The target is a c-type cytochrome from Betaproteobacteria, with the sequence: MRAERVAGAVALATAWLVAASHAAAQPRSELVAACTACHGPGGNSQTASVPSLAGQPKLFIENQLVLIREGLREVAAMRESMSGVTDETIVALATHFAAQPPAPKPVQTDTDKARRGEATAHRMLCGTCHLPDYTGQKQVPRLAGQDEGYLLQAMKQLRDAPGPGRDTIMAAALYGLTDAVLADLAHYFAGLKP

The starting design is an 82-residue minibinder, with the sequence: MSLKEKYVKSVIDDVKLLQKYSIDALKEKAGIDVKPEDGLSLDELIELLRKFLKDPDFSVDKLEEAKNEFYKNIEDSIKRIL

Computed backbone of the complex, before any changes:
Amino acid sequence: MRAERVAGAVALATAWLVAASHAAAQPRSELVAACTACHGPGGNSQTASVPSLAGQPKLFIENQLVLIREGLREVAAMRESMSGVTDETIVALATHFAAQPPAPKPVQTDTDKARRGEATAHRMLCGTCHLPDYTGQKQVPRLAGQDEGYLLQAMKQLRDAPGPGRDTIMAAALYGLTDAVLADLAHYFAGLKP
Amino acid sequence: MSLKEKYVKSVIDDVKLLQKYSIDALKEKAGIDVKPEDGLSLDELIELLRKFLKDPDFSVDKLEEAKNEFYKNIEDSIKRIL
Repeated sequence: MRAERVAGAVALATAWLVAASHAAAQPRSELVAACTACHGPGGNSQTASVPSLAGQPKLFIENQLVLIREGLREVAAMRESMSGVTDETIVALATHFAAQPPAPKPVQTDTDKARRGEATAHRMLCGTCHLPDYTGQKQVPRLAGQDEGYLLQAMKQLRDAPGPGRDTIMAAALYGLTDAVLADLAHYFAGLKP
Repeated sequence: MSLKEKYVKSVIDDVKLLQKYSIDALKEKAGIDVKPEDGLSLDELIELLRKFLKDPDFSVDKLEEAKNEFYKNIEDSIKRIL
């Protein structure tokens, strides 16, 4: 009658867990996902004062990521994320987000603010560098459809405390503009079709 | 070319943006039609703005400060990045 069997045959399958722990490189999809955790789906921001990346000029994105990586632009929320990031990774991220379709902002338009902002944009010659449709070019960012809170904070910072690597043309262009005028500009640009 | 070198090149090209801004300001605010092919330097454009522009909302002094910061920024970018 029935022989007792050594049931220990299958415990050695664990030897195959071996080498997978050394493949530490993040795939490109994980790097993009890390960006979109804050910058929104496709780089279209859903968070006040966090900029949209979608459809920004590639050179502009590359320049900003280089400045943050090198510590020439202080962005505390991004400093750790950009530390040690390679040129190849920056180019890949910039290429990806520059190709993303920018989404129009759902807006509660204040018609008077938008009209004043438009008049100020023309008077201050914003379209000379940002283009007449404010879509940007090369190292010059798109303003049309960008986050309103981000635009306002960025313009205040450029006016009041342009840091190393900041465009000093923007500081000169914003000189003497009050906070109320900058708010009108931010409202106007944020409401434009990207 | 490295992205550091590409950034420095984009900073050097910002002088062209400042020239274009000065030319457009002369045309729109002073009625003076300067063409890029006239070959005026940024210093010459600033001198024309100072002479002819009387717009209280446009500071030629701030534009000249921006020019000086461009040259300093180019020098600092070469020194710190390259």

The binder lies across the site mainly through helix 1. The beginning of this helix meets a helical surface of the target that includes L59, E62, N63, V66, I90 and V91. Its middle passes target Q139 and I169, and its far end reaches target R123 to C129. Binder helix 3 adds contacts with target L72, T168, I169 and Y175.

All structures and binding effects here are computational predictions, not experimental measurements.

## Trial 1: D24Q

Computed for D24Q: essentially unaltered binding to the target. Binder D24, late in helix 1, rests against target T128 and hydrogen-bonds to it. The longer, neutral glutamine lies against target L125 instead, and a salt bridge between binder D57 and target R123 disappears. The new contact may offset these losses, or the old ones may contribute little. The swap is not kept.

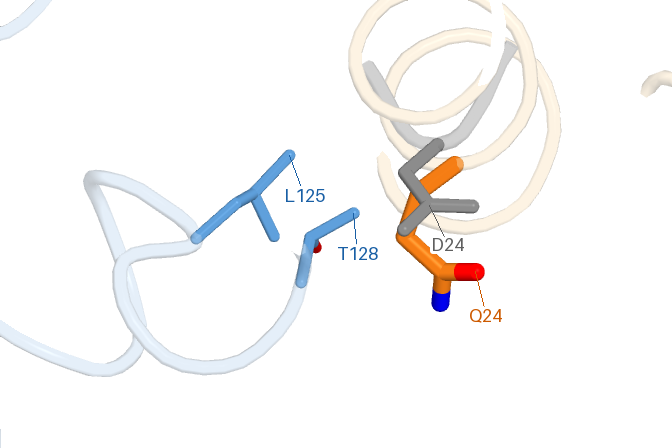
D24Q beside target L125 and T128, with the old side chain in gray, the new one in orange and target residues in blue. These views use one predicted model apiece and draw its polar contacts as dashes; the text goes by what most predictions agree on, which may be fewer bonds.

## Trial 2: L3N

The L3N variant probably binds far less strongly, according to the prediction. Binder L3, at the start of helix 1, nestles among target V66, D87, I90 and V91, with a backbone hydrogen bond to D87. With asparagine, the binder cannot be placed reliably. A polar amide is presumably a poor partner for this largely hydrophobic patch, and L3 stays.

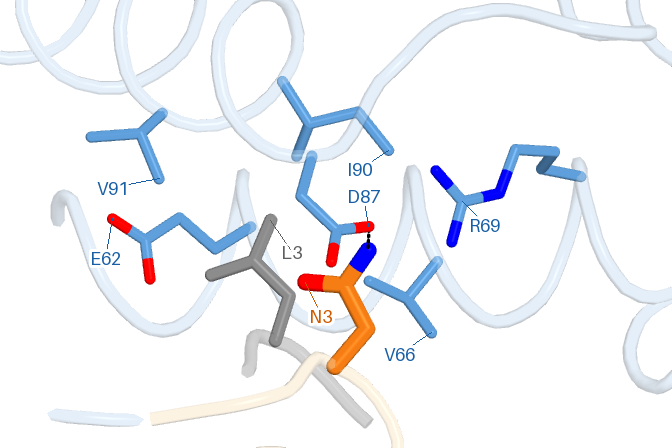
L3N with target E62, V66, R69, D87, I90 and V91.

## Trial 3: K6H

Scoring K6H suggests much poorer binding to the target. Binder K6 in helix 1 touches target L59 and forms a salt bridge with target E62. The variant yields no trustworthy arrangement, but histidine, being shorter and mostly uncharged, is unlikely to sustain that ion pair. The starting design remains the best so far.

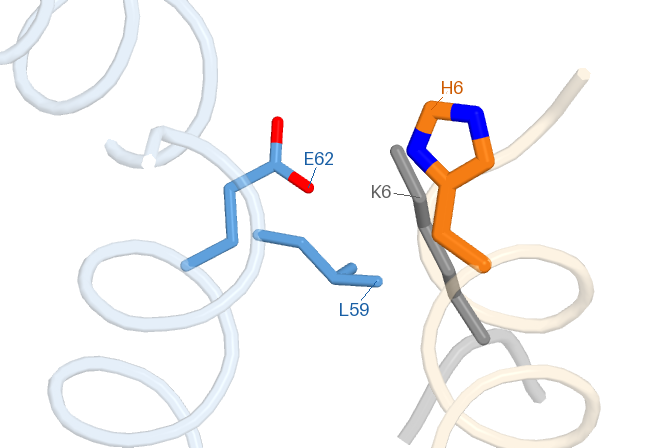
K6H next to target L59 and E62.

## Trial 4: L3F

The L3F variant is predicted to bind the target far less avidly than the best design so far. Phenylalanine preserves the hydrophobic character of binder L3, yet the binder's position becomes uncertain. The patch around target V66, I90 and V91 may fit a branched aliphatic group while lacking room for a rigid ring. The swap is dropped.

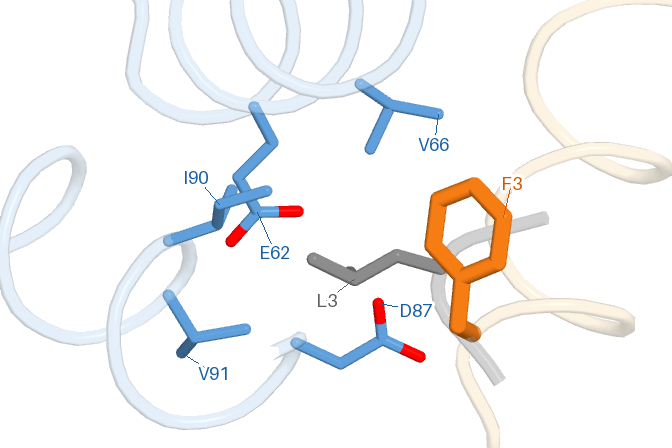
L3F with target E62, V66, D87, I90 and V91.

## Trial 5: I81Y

I81Y in the binder is expected to lower affinity for the target sharply. Binder I81, near the end of helix 3, leans on target L72, whereas tyrosine finds no stable partner and the binder shifts. Binder K4 loses its packing and salt bridge with target E70, and binder L3 loses its backbone hydrogen bond to target D87. New contacts from binder L3, D14 and Y21 to target E62, Q139 and A173, respectively, apparently fail to compensate. The swap is not kept.

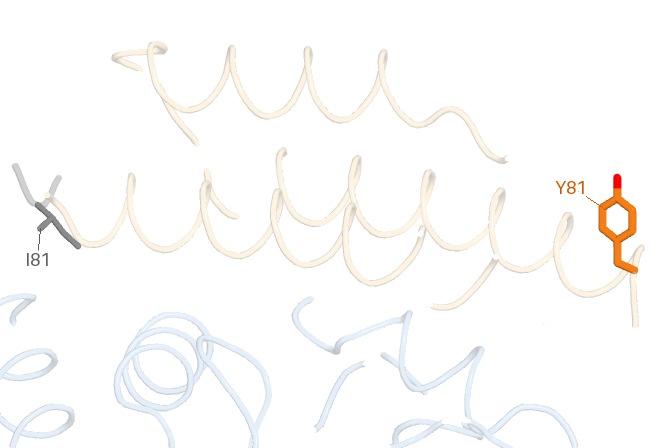
I81Y with the old binder laid onto the new pose, where no target residue is near enough to be drawn.

## Trial 6: D14Y

Our model estimates that D14Y greatly diminishes binding. Binder D14, midway along helix 1, hydrogen-bonds to target Q139 and sits near the like-charged target D167. Tyrosine removes that charge pairing but leaves no dependable model of the complex. Its ring may be too large for the middle of the interface, and D14 stays.

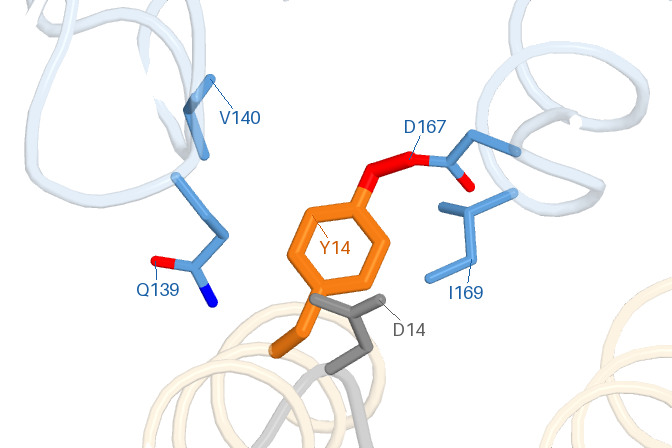
D14Y among target Q139, V140, D167 and I169.

## Trial 7: S10Y

Computed for S10Y: much weaker binding to the target. Binder S10 in helix 1 hydrogen-bonds to target N63 and fits against target Q139. The variant's contacts cannot be assigned with confidence. Serine suits places where two surfaces approach closely, so tyrosine plausibly forces them apart. The swap is discarded.

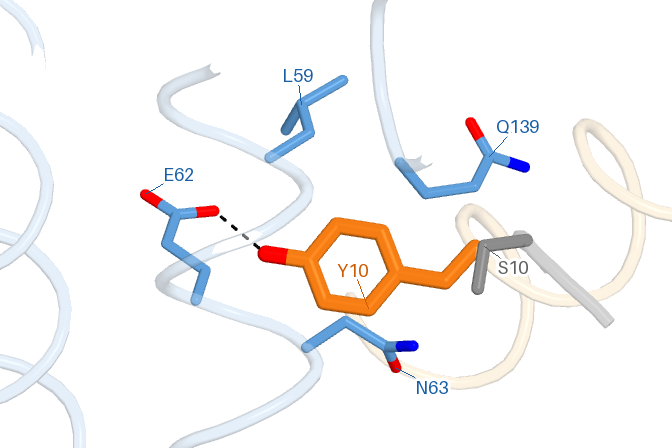
S10Y with target L59, E62, N63 and Q139.

## Trial 8: L3K

The L3K variant probably binds far less strongly, as modelled. The contacts of binder L3 with target V66, D87, I90 and V91 give way to an uncertain binding mode. Although target D87 is acidic, the cost of placing a charge among its nonpolar neighbours likely outweighs any attraction. Leucine is retained.

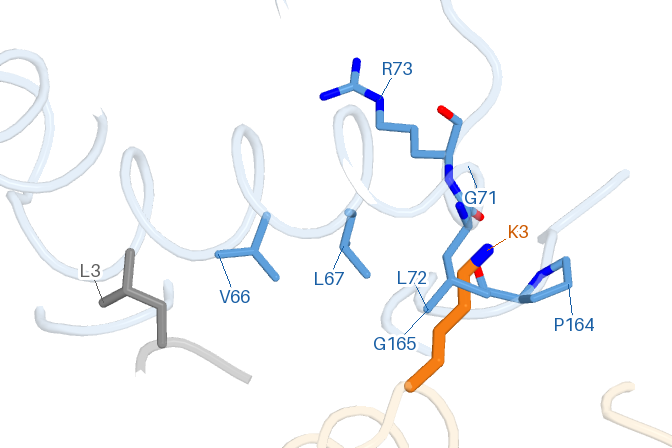
The L3K variant laid onto the earlier design's pose, with target V66, L67, G71, L72, R73, P164 and G165.

## Trial 9: D24N

Scoring D24N suggests practically unchanged binding to the target. Asparagine keeps the hydrogen bond from binder position 24 to target T128, though not the packing, while binder D14 gains a contact with target I169. Together with D24Q, this implies that the negative charge here is dispensable. The starting design carries on.

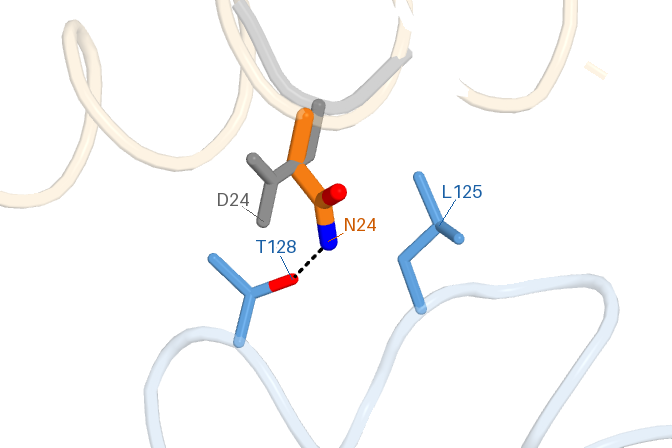
D24N beside target L125 and T128.

## Trial 10: S10T

The S10T variant is predicted to bind the target about as well as the best design so far. Threonine gives up the serine's hydrogen bond to target N63 and its contact with target Q139, and touches target L59 instead. One extra methyl group seems tolerable where a tyrosine ring is not, perhaps because new packing balances the lost bond. Binder S10 stays.

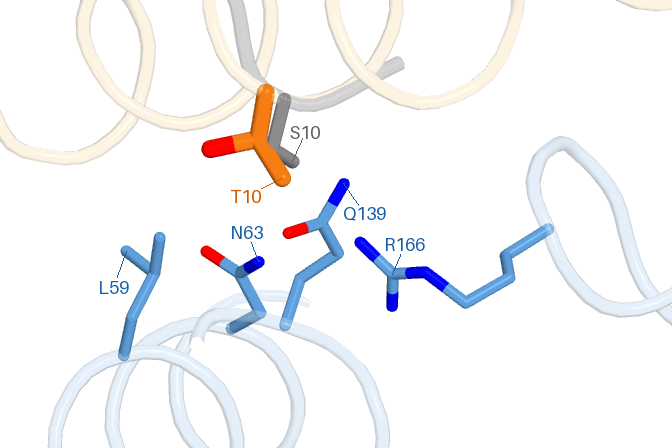
S10T with target L59, N63, Q139 and R166.

## Trial 11: A25G

A25G in the binder is expected to lower affinity for the target substantially. Binder A25 in helix 1 only grazes target L125, yet the glycine variant has no convincing bound position. So slight a contact does not explain the result. Glycine favors helices much less than alanine does and may loosen this part of the binder. The swap is dropped.

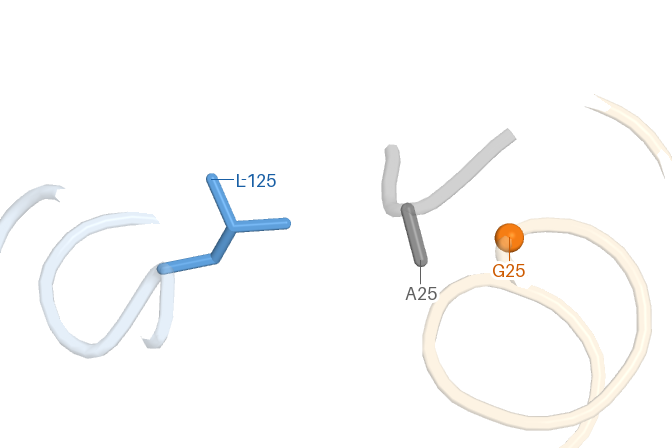
A25G near target L125.

## Trial 12: K6T

Our model estimates that K6T severely diminishes binding. Short, neutral threonine cannot reproduce the salt bridge from binder K6 to target E62 and may also fall short of target L59, although the complex is too uncertain to show this. As with K6H, the likely cause is a loss of reach, charge or both. Lysine is retained.

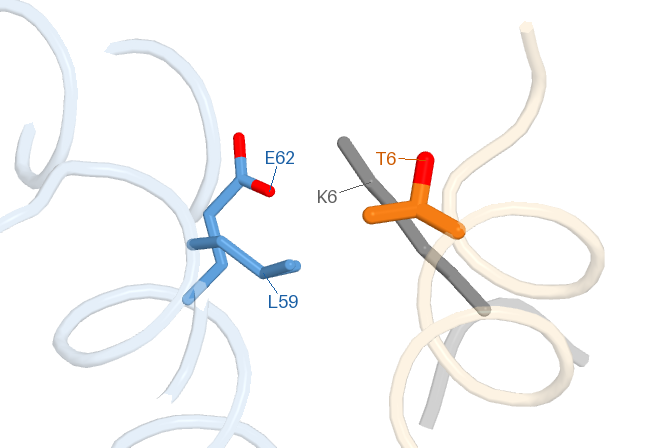
K6T next to target L59 and E62.

## Trial 13: D14L

Computed for D14L: roughly unaltered binding to the target. Leucine exchanges the aspartate's hydrogen bond to target Q139 for packing against target Q139 and I169, and removes the like charge near target D167. Binder D24 also stops packing against target T128. Gains and losses appear to cancel, which, alongside D14Y, suggests that size matters more than polarity here. The swap is not carried forward.

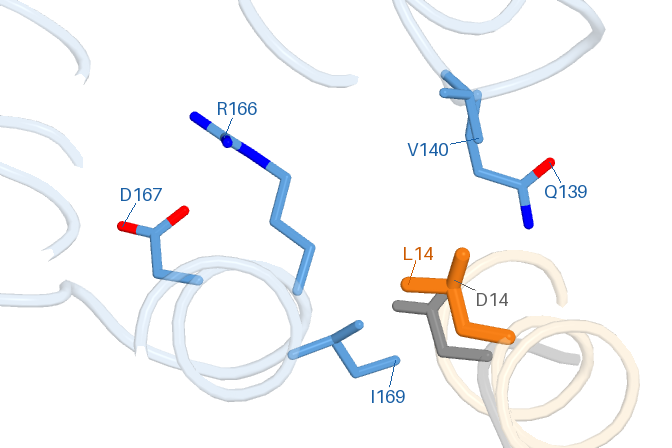
D14L among target Q139, V140, R166, D167 and I169.

## Trial 14: R80K

The R80K variant probably binds about as strongly, by the computed estimate. Binder R80, late in helix 3, only brushes target L72 and P164, while lysine settles against L72. Both side chains are long and positively charged, which may explain why the exchange matters so little. The starting design remains the best so far.

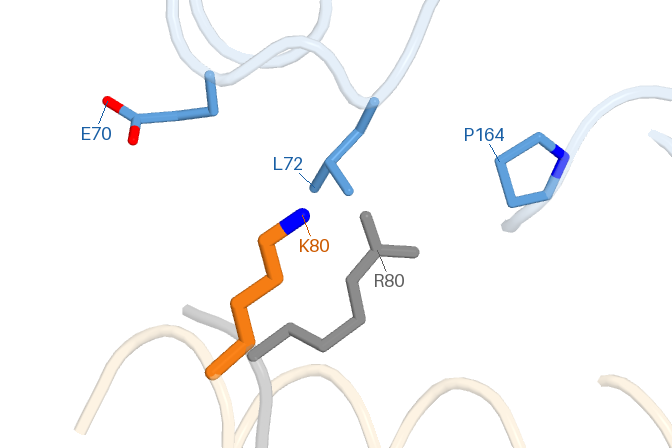
R80K with target E70, L72 and P164.

## Trial 15: F70E

Scoring F70E suggests better binding to the target. Binder F70 in helix 3 lies against target I169. Glutamate keeps that contact and adds a hydrogen bond to the backbone of target R166. Elsewhere, binder L3 and D14 gain contacts with target E62 and I169, respectively, while binder K6 leaves target L59. A carboxylate can accept a backbone hydrogen bond and may suit this polar loop better than a phenyl ring. The F70E variant becomes the best design so far.

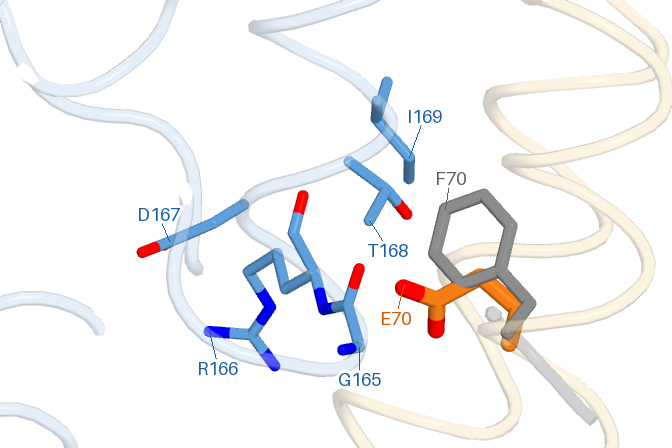
F70E alongside target G165, R166, D167, T168 and I169.

## Trial 16: K20L

The K20L variant is predicted to bind the target about as well as the best design so far, which now carries F70E. Binder K20 in helix 1 rests on target T128, which leucine scarcely reaches. Binder S10 and D14 lose polar links to target R166, and binder Y21 loses its contact with target T128. In return, binder E70 hydrogen-bonds to target T168, and binder N73 to the backbone of target G165. These changes seem to balance, and the swap is not kept.

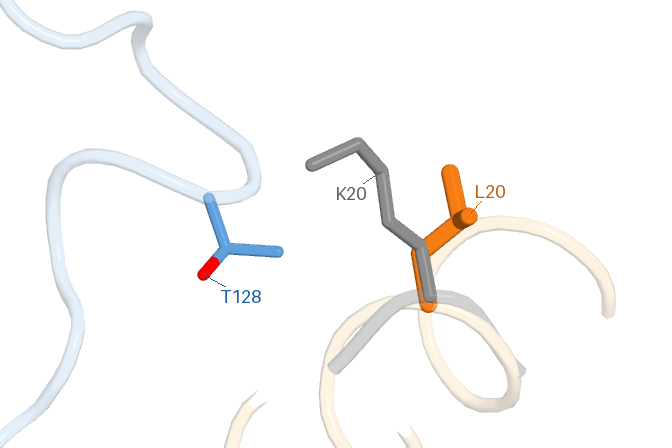
K20L beside target T128.

## Trial 17: I81F

I81F in the binder is expected to raise affinity for the target over F70E alone. Isoleucine touches only target L72, whereas phenylalanine spans target L72 and E70. The broader packing plausibly explains the gain, even though the binder's own E70 loses its contacts with target R166 and I169. The contrast with I81Y suggests that the tyrosine hydroxyl is unwelcome here, but that trial lacks F70E, so the hydroxyl is not isolated as the cause. The swap is kept.

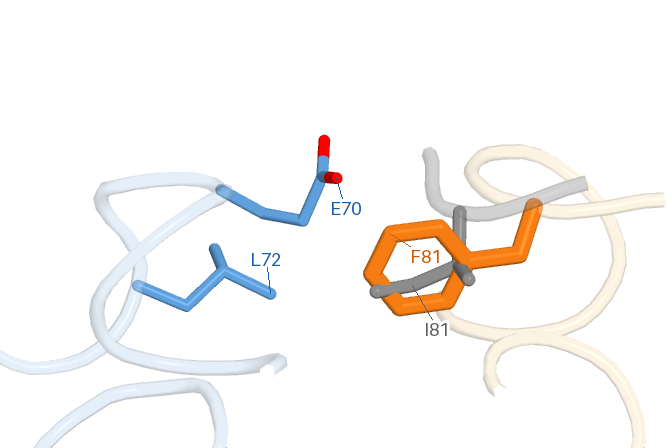
I81F with target E70 and L72.

## The final design

The best design overall is F70E/I81F, with the sequence: MSLKEKYVKSVIDDVKLLQKYSIDALKEKAGIDVKPEDGLSLDELIELLRKFLKDPDFSVDKLEEAKNEEYKNIEDSIKRFL

It is predicted to bind far better than the starting design, and its interface is modelled with confidence.

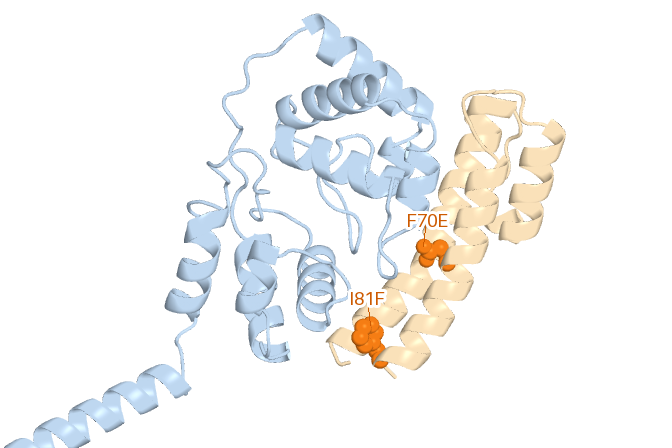
The whole final complex, with the target in pale blue, the binder in pale orange and the side chains changed by F70E/I81F as orange spheres.

## What the target wants from a binder

The predictions favor a closely fitted helix 1. Binder position 3 does best with leucine against target V66, I90 and V91, and position 6 with a long, positive side chain that reaches target E62. Position 10 accepts small serine or threonine, and position 14 accepts medium-sized aspartate or leucine. Positions 20, 24 and 80 tolerate the swaps tried. Binder K4, Y7, L17, L18 and Y21 also line the interface, but their importance is untested.

On helix 3, the predictions favor phenylalanine at binder position 81, against target E70 and L72, together with glutamate at binder position 70. That glutamate has no steady target contact in the final complex, so its benefit cannot be firmly tied to one hydrogen bond.

The binder changes to avoid, on these predictions, are asparagine, lysine or phenylalanine at position 3, histidine or threonine at position 6, tyrosine at positions 10, 14 or 81, and glycine at position 25.